# Side-chain swaps in a nanobody against a nucleotidyltransferase domain

The target was a bacterial polymerase beta nucleotidyltransferase domain-containing protein.

Target sequence: MDIGLSLKQLNRIIEALEQFENIKKAIVFGSRAKGNHKNGSDIDIAVIAEELDFRKICQIGSRLDDLDLPYKVDIVDYNAISNKELKEHIDRVGISLFTRIDTKI

Starting nanobody (both chains numbered sequentially): QVQLQESGGGLVQAGGSLRLSCAASGQTDLIQSMGWFRQAPGKEREFVALISWSTGKTYYADSVQGRFTISRDNAETTVYLQMNSLKPEDTAVYYCAAVGILRPYNSDSNFYWGQGTQVTVSS

A model of the two together, with the target as the first chain:
Amino acid sequence: MDIGLSLKQLNRIIEALEQFENIKKAIVFGSRAKGNHKNGSDIDIAVIAEELDFRKICQIGSRLDDLDLPYKVDIVDYNAISNKELKEHIDRVGISLFTRIDTKI
Amino acid sequence: QVQLQESGGGLVQAGGSLRLSCAASGQTDLIQSMGWFRQAPGKEREFVALISWSTGKTYYADSVQGRFTISRDNAETTVYLQMNSLKPEDTAVYYCAAVGILRPYNSDSNFYWGQGTQVTVSS
Repeated sequence: MDIGLSLKQLNRIIEALEQFENIKKAIVFGSRAKGNHKNGSDIDIAVIAEELDFRKICQIGSRLDDLDLPYKVDIVDYNAISNKELKEHIDRVGISLFTRIDTKI
Repeated sequence: QVQLQESGGGLVQAGGSLRLSCAASGQTDLIQSMGWFRQAPGKEREFVALISWSTGKTYYADSVQGRFTISRDNAETTVYLQMNSLKPEDTAVYYCAAVGILRPYNSDSNFYWGQGTQVTVSS
């Protein structure tokens, strides 16, 4: 799967997401997930997390902005998506970027 | 695709030590984390230890905290599990596991699995 990011860029995003212990999954969608992105396209990421609110979404976005990537990274809350077409798009073509393993069994 | 090969299992007396190794091959640059699970006869597979590939942060099940240490090779895609102060209840098949990135969200599994290596701790 190719989403148009270098391995270094990808690892920096993953490292940042790992710091948010409530994030369970991060899923790339949009043009980068479909493989039809243009150079400079935004990176659309849906997050699945516990106890996610607008403030936490902004904190995640700010942390990713601090990486100073040459692309905008847009964060949405997967469980708050009301548009069925968008949710079905993510479910069908979304690319898993980060998965947190349950370590408290 | 990623292939995992465990080694280092065996029979040891209670209080003893073993070191497990797991070597990854294939598309190893798409690994988010690697670790170990175990399954005793008649029980569900349970988490043992995990190491994040990018940050090096480690996670342990409560039952092994302080006795087991996960580590990785600095330059390679190999993880180790140092198991000290072994108890009979540590007897299980130990599976190496890797969490992949850039997988389809609805893929069959988030994990790559090894074949398993038997650890038997006698009293």

All structures and outcomes here were computed, and none was measured in an assay.

## 1. Y59H + I101T + Y105F

According to the prediction, Y59H + I101T + Y105F made the binder far worse at holding the target. In the parent, Y59 hydrogen-bonded to target E18, I101 rested against target L10 and I14, and Y105 lay across target K25, I27, I48 and G94. The mutant had no reliable pose, so the loss could not be traced to one swap.

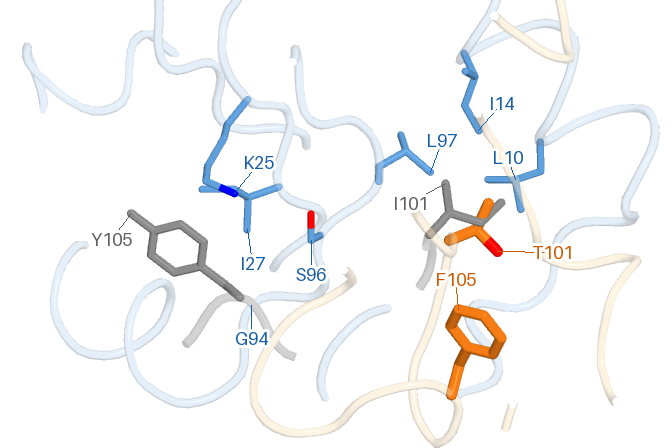
Y105F + I101T overlaid on the parent's pose near target L10, I14, K25 and I27, with old side chains gray, new ones orange and target residues blue. Dashes in these pictures mark polar contacts in a single prediction; the text counts only contacts that most of the models share.

## 2. S52G + L102Q

In a word, the forecast for S52G + L102Q was worse, and by a wide margin. Glycine removed the CDR2 hydroxyl that had bonded to target E18. Glutamine put a polar amide where CDR3 leucine had met target I3, L10 and I95. Either could explain why the model found no convincing complex.

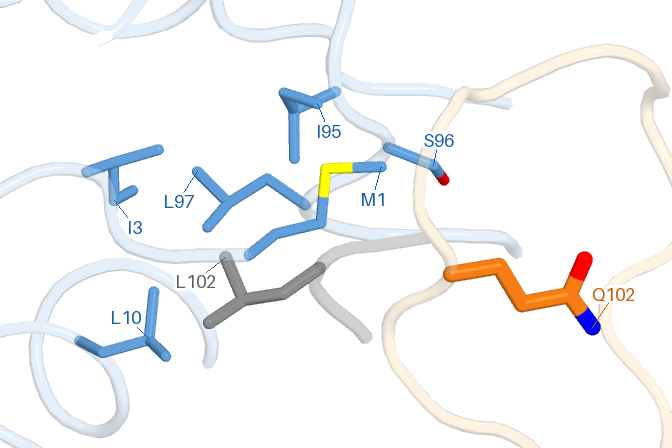
L102Q overlaid on the parent's pose near target I3, L10 and I95.

## 3. L102F + Y105I

L102F + Y105I likely disfavored complex formation, and strongly. Both new side chains were hydrophobic, yet the predicted placement became uncertain. Shape may have mattered: phenylalanine could crowd the leucine's site beside target I95, and isoleucine might fit poorly where the flat tyrosine had covered target K25 and I27.

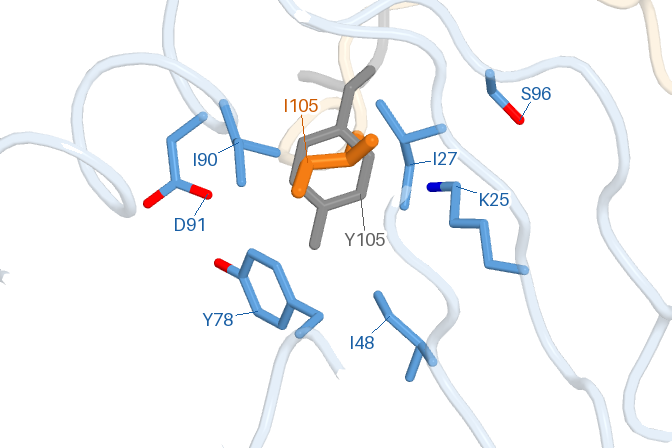
Y105I with target K25, I27 and I48.

## 4. D29W + S52R + V99W

The model expected D29W + S52R + V99W to leave the binder with a much weaker hold. Binder D29 had only grazed target L7, while S52 bonded to target E18 and V99 touched target I101. Arginine can pair with glutamate, but all three swaps added bulk, which perhaps explains the lack of a dependable pose.

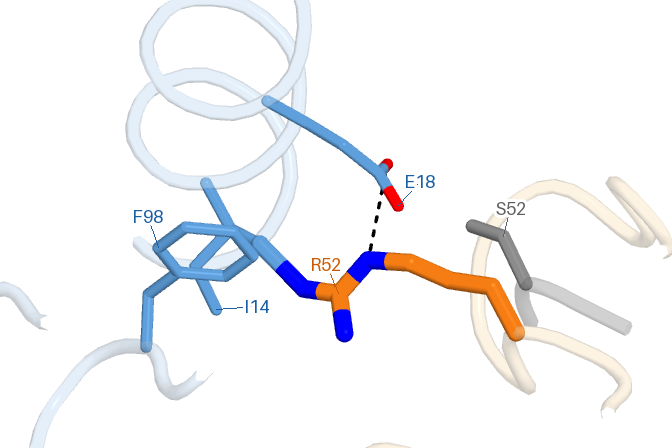
S52R with target I14, E18 and F98.

## 5. T55I + I101N + F111W

The computed verdict on T55I + I101N + F111W was far worse, with no trustworthy pose. Binder position 55 lost its hydroxyl for target E18, position 101 turned polar beside target L10 and I14, and the ring facing target I101 grew. Each was a plausible liability.

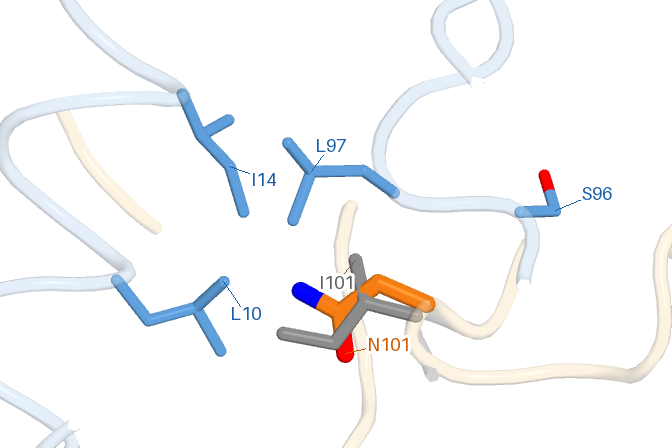
I101N with target L10, I14 and L97.

## 6. L102N + R103Y

L102N + R103Y was predicted to disfavor complex formation heavily. Both parent residues made backbone hydrogen bonds to S96 in a target strand. Such bonds can survive side-chain changes, but asparagine probably served poorly in leucine's hydrophobic site. The mutant could not be placed reliably, leaving the tyrosine's role unclear.

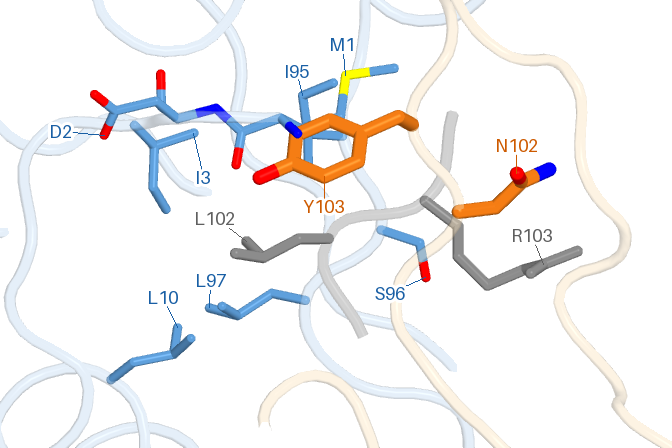
L102N + R103Y overlaid on the parent's pose near target L10, I95 and S96.

## 7. D29E + L50R + L102Y

By the prediction, D29E + L50R + L102Y made the binder much poorer at holding the target. The first swap was conservative and peripheral. The others put a charge where binder L50 had touched target I101 and a bulky phenol into the L102 site, making them likelier causes of the unresolved pose.

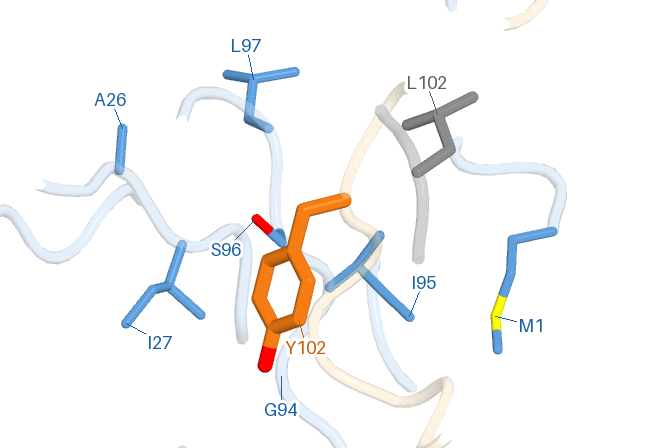
L102Y overlaid on the parent's pose near target M1, I95 and L97.

## 8. S52Y + L102S

Summed up, S52Y + L102S was predicted to be far worse. Tyrosine kept a hydroxyl but carried it much farther out than the serine bonded to target E18. Serine at 102 offered little to cover target I3, L10 and I95. No credible complex emerged to separate these explanations.

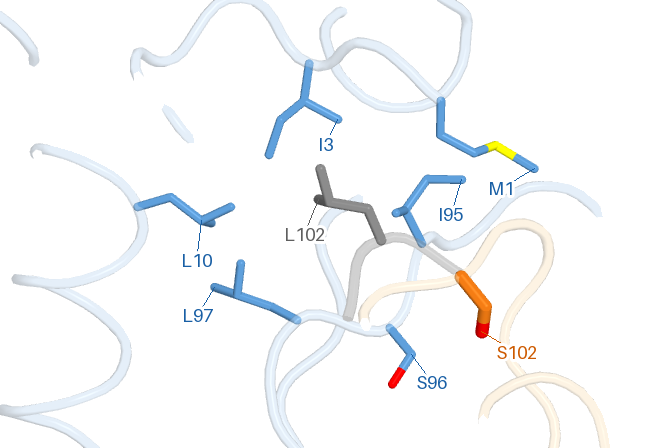
L102S overlaid on the parent's pose near target I3, L10 and I95.

## 9. L50P + Y59F + R103E

L50P + Y59F + R103E likely worked strongly against complex formation. Proline risked distorting the binder strand facing target I101, phenylalanine lacked the hydroxyl for target E18, and glutamate reversed the charge beside target S96. With the pose uncertain, all three remained suspects.

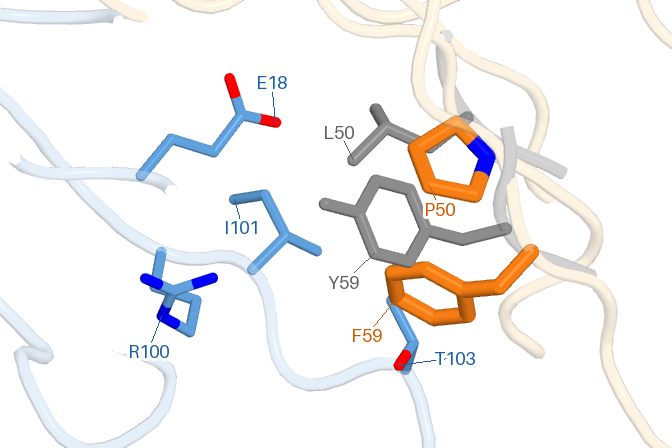
Y59F + L50P overlaid on the parent's pose near target E18, I101 and T103.

## 10. R103I + N110F

According to the prediction, R103I + N110F made the binder about equally good at holding the target, and the parent stayed. Binder I103 kept the backbone bond to target S96, suggesting that arginine's charge was dispensable. F110 leaned against target K25 in place of asparagine's hydrogen bond to it and contact with target T99.

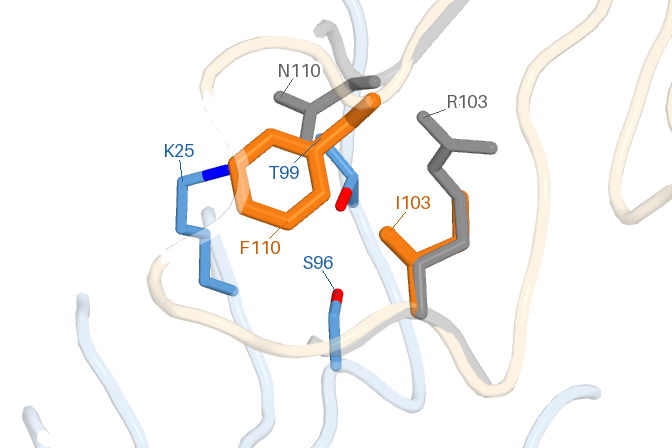
N110F + R103I with target K25, S96 and T99.

## 11. I101V + L102E

The short answer for I101V + L102E was worse, with a large predicted loss and no settled pose. Valine trimmed the side chain facing target L10 and I14. Glutamate brought a carboxylate toward target I3, L10 and I95, where shedding its water would probably be costly.

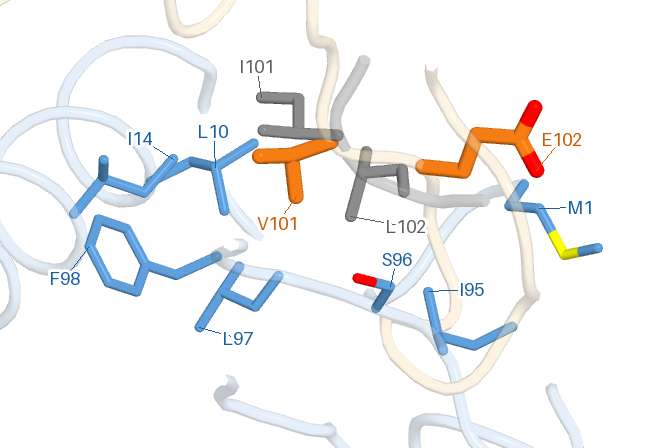
L102E + I101V overlaid on the parent's pose near target L10, I14 and I95.

## 12. V99I + R103T + Y105V

V99I + R103T + Y105V likely favored complex formation, and this mutant became the parent. Binder V105 kept the contact with target I27 and the backbone bond to G94, trading target K25 and I48 for D91 and S96. Binder N106 gained a bond to the backbone of target R92. T103 still bonded to target S96, while I99 only brushed target T99 and I101.

Threonine and valine both favor extended backbones, which may have suited this CDR3 stretch along the target strand, though no swap was isolated.

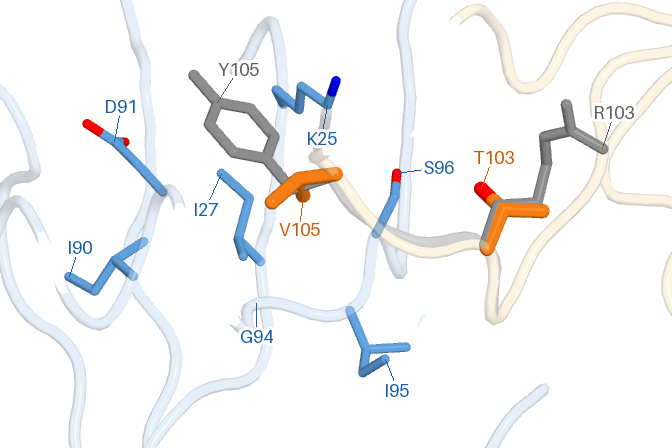
Y105V + R103T with target I27, D91, G94 and S96.

## 13. Y59W + V105I + N110R

Relative to the new parent, Y59W + V105I + N110R was predicted to hold the target far less well, and its placement was unreliable. Tryptophan removed the hydroxyl bonded to target E18, and arginine replaced a bond donor to target T99 with a positive charge near K25. Isoleucine at 105 had now featured in two poor mutants, hinting at a shape preference, although it never came alone.

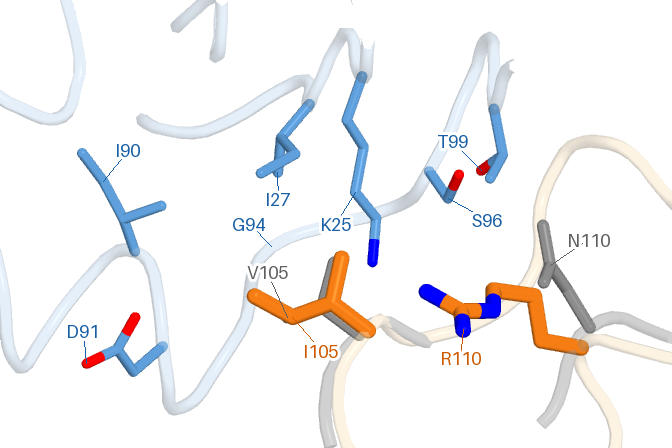
V105I + N110R with target K25, I27, G94 and T99.

## 14. S54A + T55S

In one word, the prediction for S54A + T55S was better, and both swaps were carried forward. Binder S54 had merely skimmed target I14, E15 and E18, whereas A54 nestled against N11 and E15. S55 preserved threonine's contact with target E15 and hydrogen bond to E18. Smaller side chains may have seated CDR2 more comfortably on this helix, even as binder V105 lost touch with target S96.

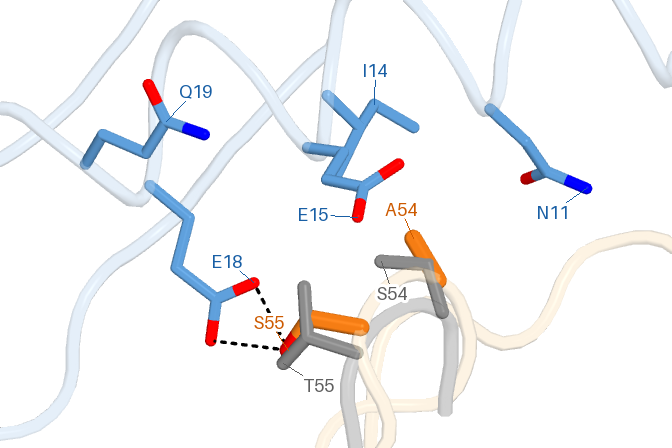
T55S + S54A with target N11, E15 and E18.

## 15. I101V + L102M

I101V + L102M was expected to disfavor complex formation sharply. Yet binder V101 still touched target I14 and added L97, while M102 retained target I3, L10, I95 and the backbone bond to S96. The contacts did not explain the drop.

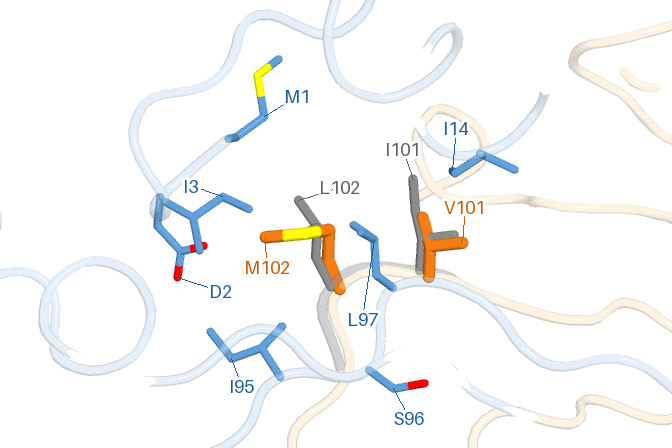
L102M + I101V with target I3, I14, I95 and L97.

## 16. N106A + N110D

The model had N106A + N110D holding the target about as well as the parent, which was kept. Alanine gave up the hydrogen bond to the backbone of target R92. Aspartate kept the bond to target T99 and added a salt bridge with K25, and binder V105 regained target S96. Gains and losses may have cancelled, or each may have mattered little.

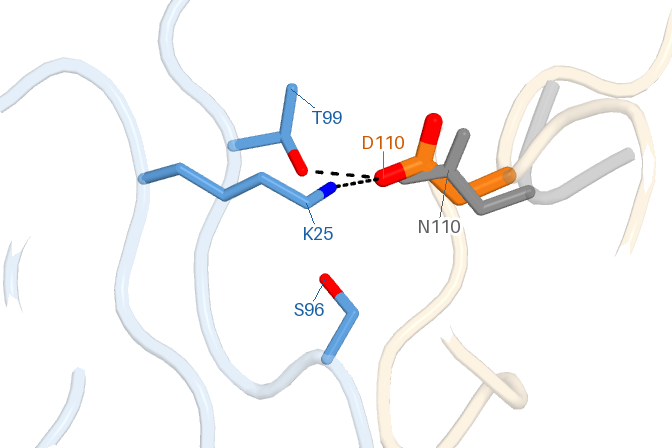
N110D with target K25, S96 and T99.

## 17. L50H + I99V + I101N

The predicted result of L50H + I99V + I101N was, in brief, far worse. Binder H50 and V99 still touched target I101, and binder N101 still met target I14, but two hydrophobic side chains had turned polar. Elsewhere, binder Y59 lost target E18 and T103, and D29 lost target L7. New contacts from binder F37 to target I105 and A54 to target I14 apparently did not compensate.

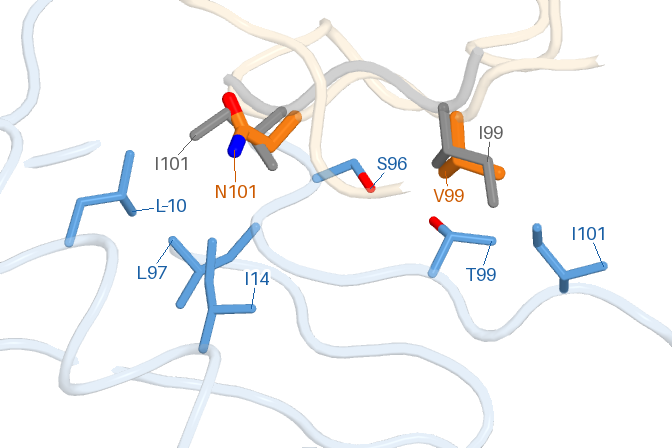
I101N + I99V with target L10, I14, T99 and I101.

## 18. S52N + L102Q + N110L

S52N + L102Q + N110L likely hindered complex formation severely, and the model could not settle on a pose. Asparagine altered the reach of the binder's partner for target E18, glutamine again made the L102 site polar, and leucine could not supply the side-chain bond to target T99. Since phenylalanine had been tolerated at 110, the first two swaps seemed likelier causes.

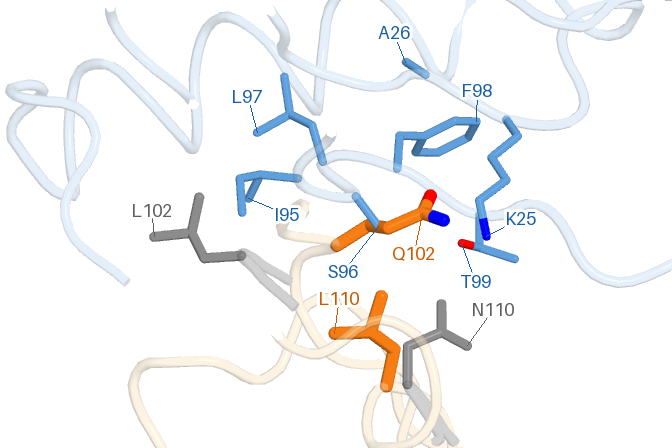
L102Q + N110L overlaid on the parent's pose near target K25, I95 and T99.

## What the target wants from a binder

The best design was mutant 14, carrying S54A + T55S + V99I + R103T + Y105V. It had a confidently modelled interface and was predicted to bind far better than the start.

Final sequence: QVQLQESGGGLVQAGGSLRLSCAASGQTDLIQSMGWFRQAPGKEREFVALISWASGKTYYADSVQGRFTISRDNAETTVYLQMNSLKPEDTAVYYCAAIGILTPVNSDSNFYWGQGTQVTVSS

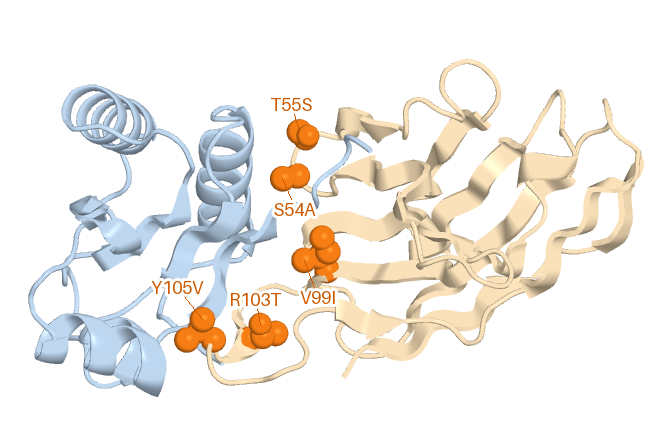
The whole final complex, target pale blue and binder pale orange, with side chains that differ from the start as orange spheres.

The predictions favored a CDR3 whose backbone bonded to target S96 and G94, with binder I101 against target I14 and L102 against target I3, L10 and I95. Every mutant altering either residue fared much worse, even with conservative swaps, though always alongside other changes. Threonine at binder 103 and valine at 105 belonged to the preferred combination.

In CDR2, the predictions favored hydroxyls at S52, S55 and Y59 around target E18, with a small alanine at 54 against the helix. Hydrophobic binder residues F37, F47, L50, I99 and F111 surrounded target I101, and binder Q32 met target F98 and the T99 backbone. Binder positions 106 and 110 appeared more forgiving.

The designs to avoid, on these predictions, were those that put polar or bulkier groups at the central hydrophobic contacts, or that removed or displaced the hydroxyls around target E18.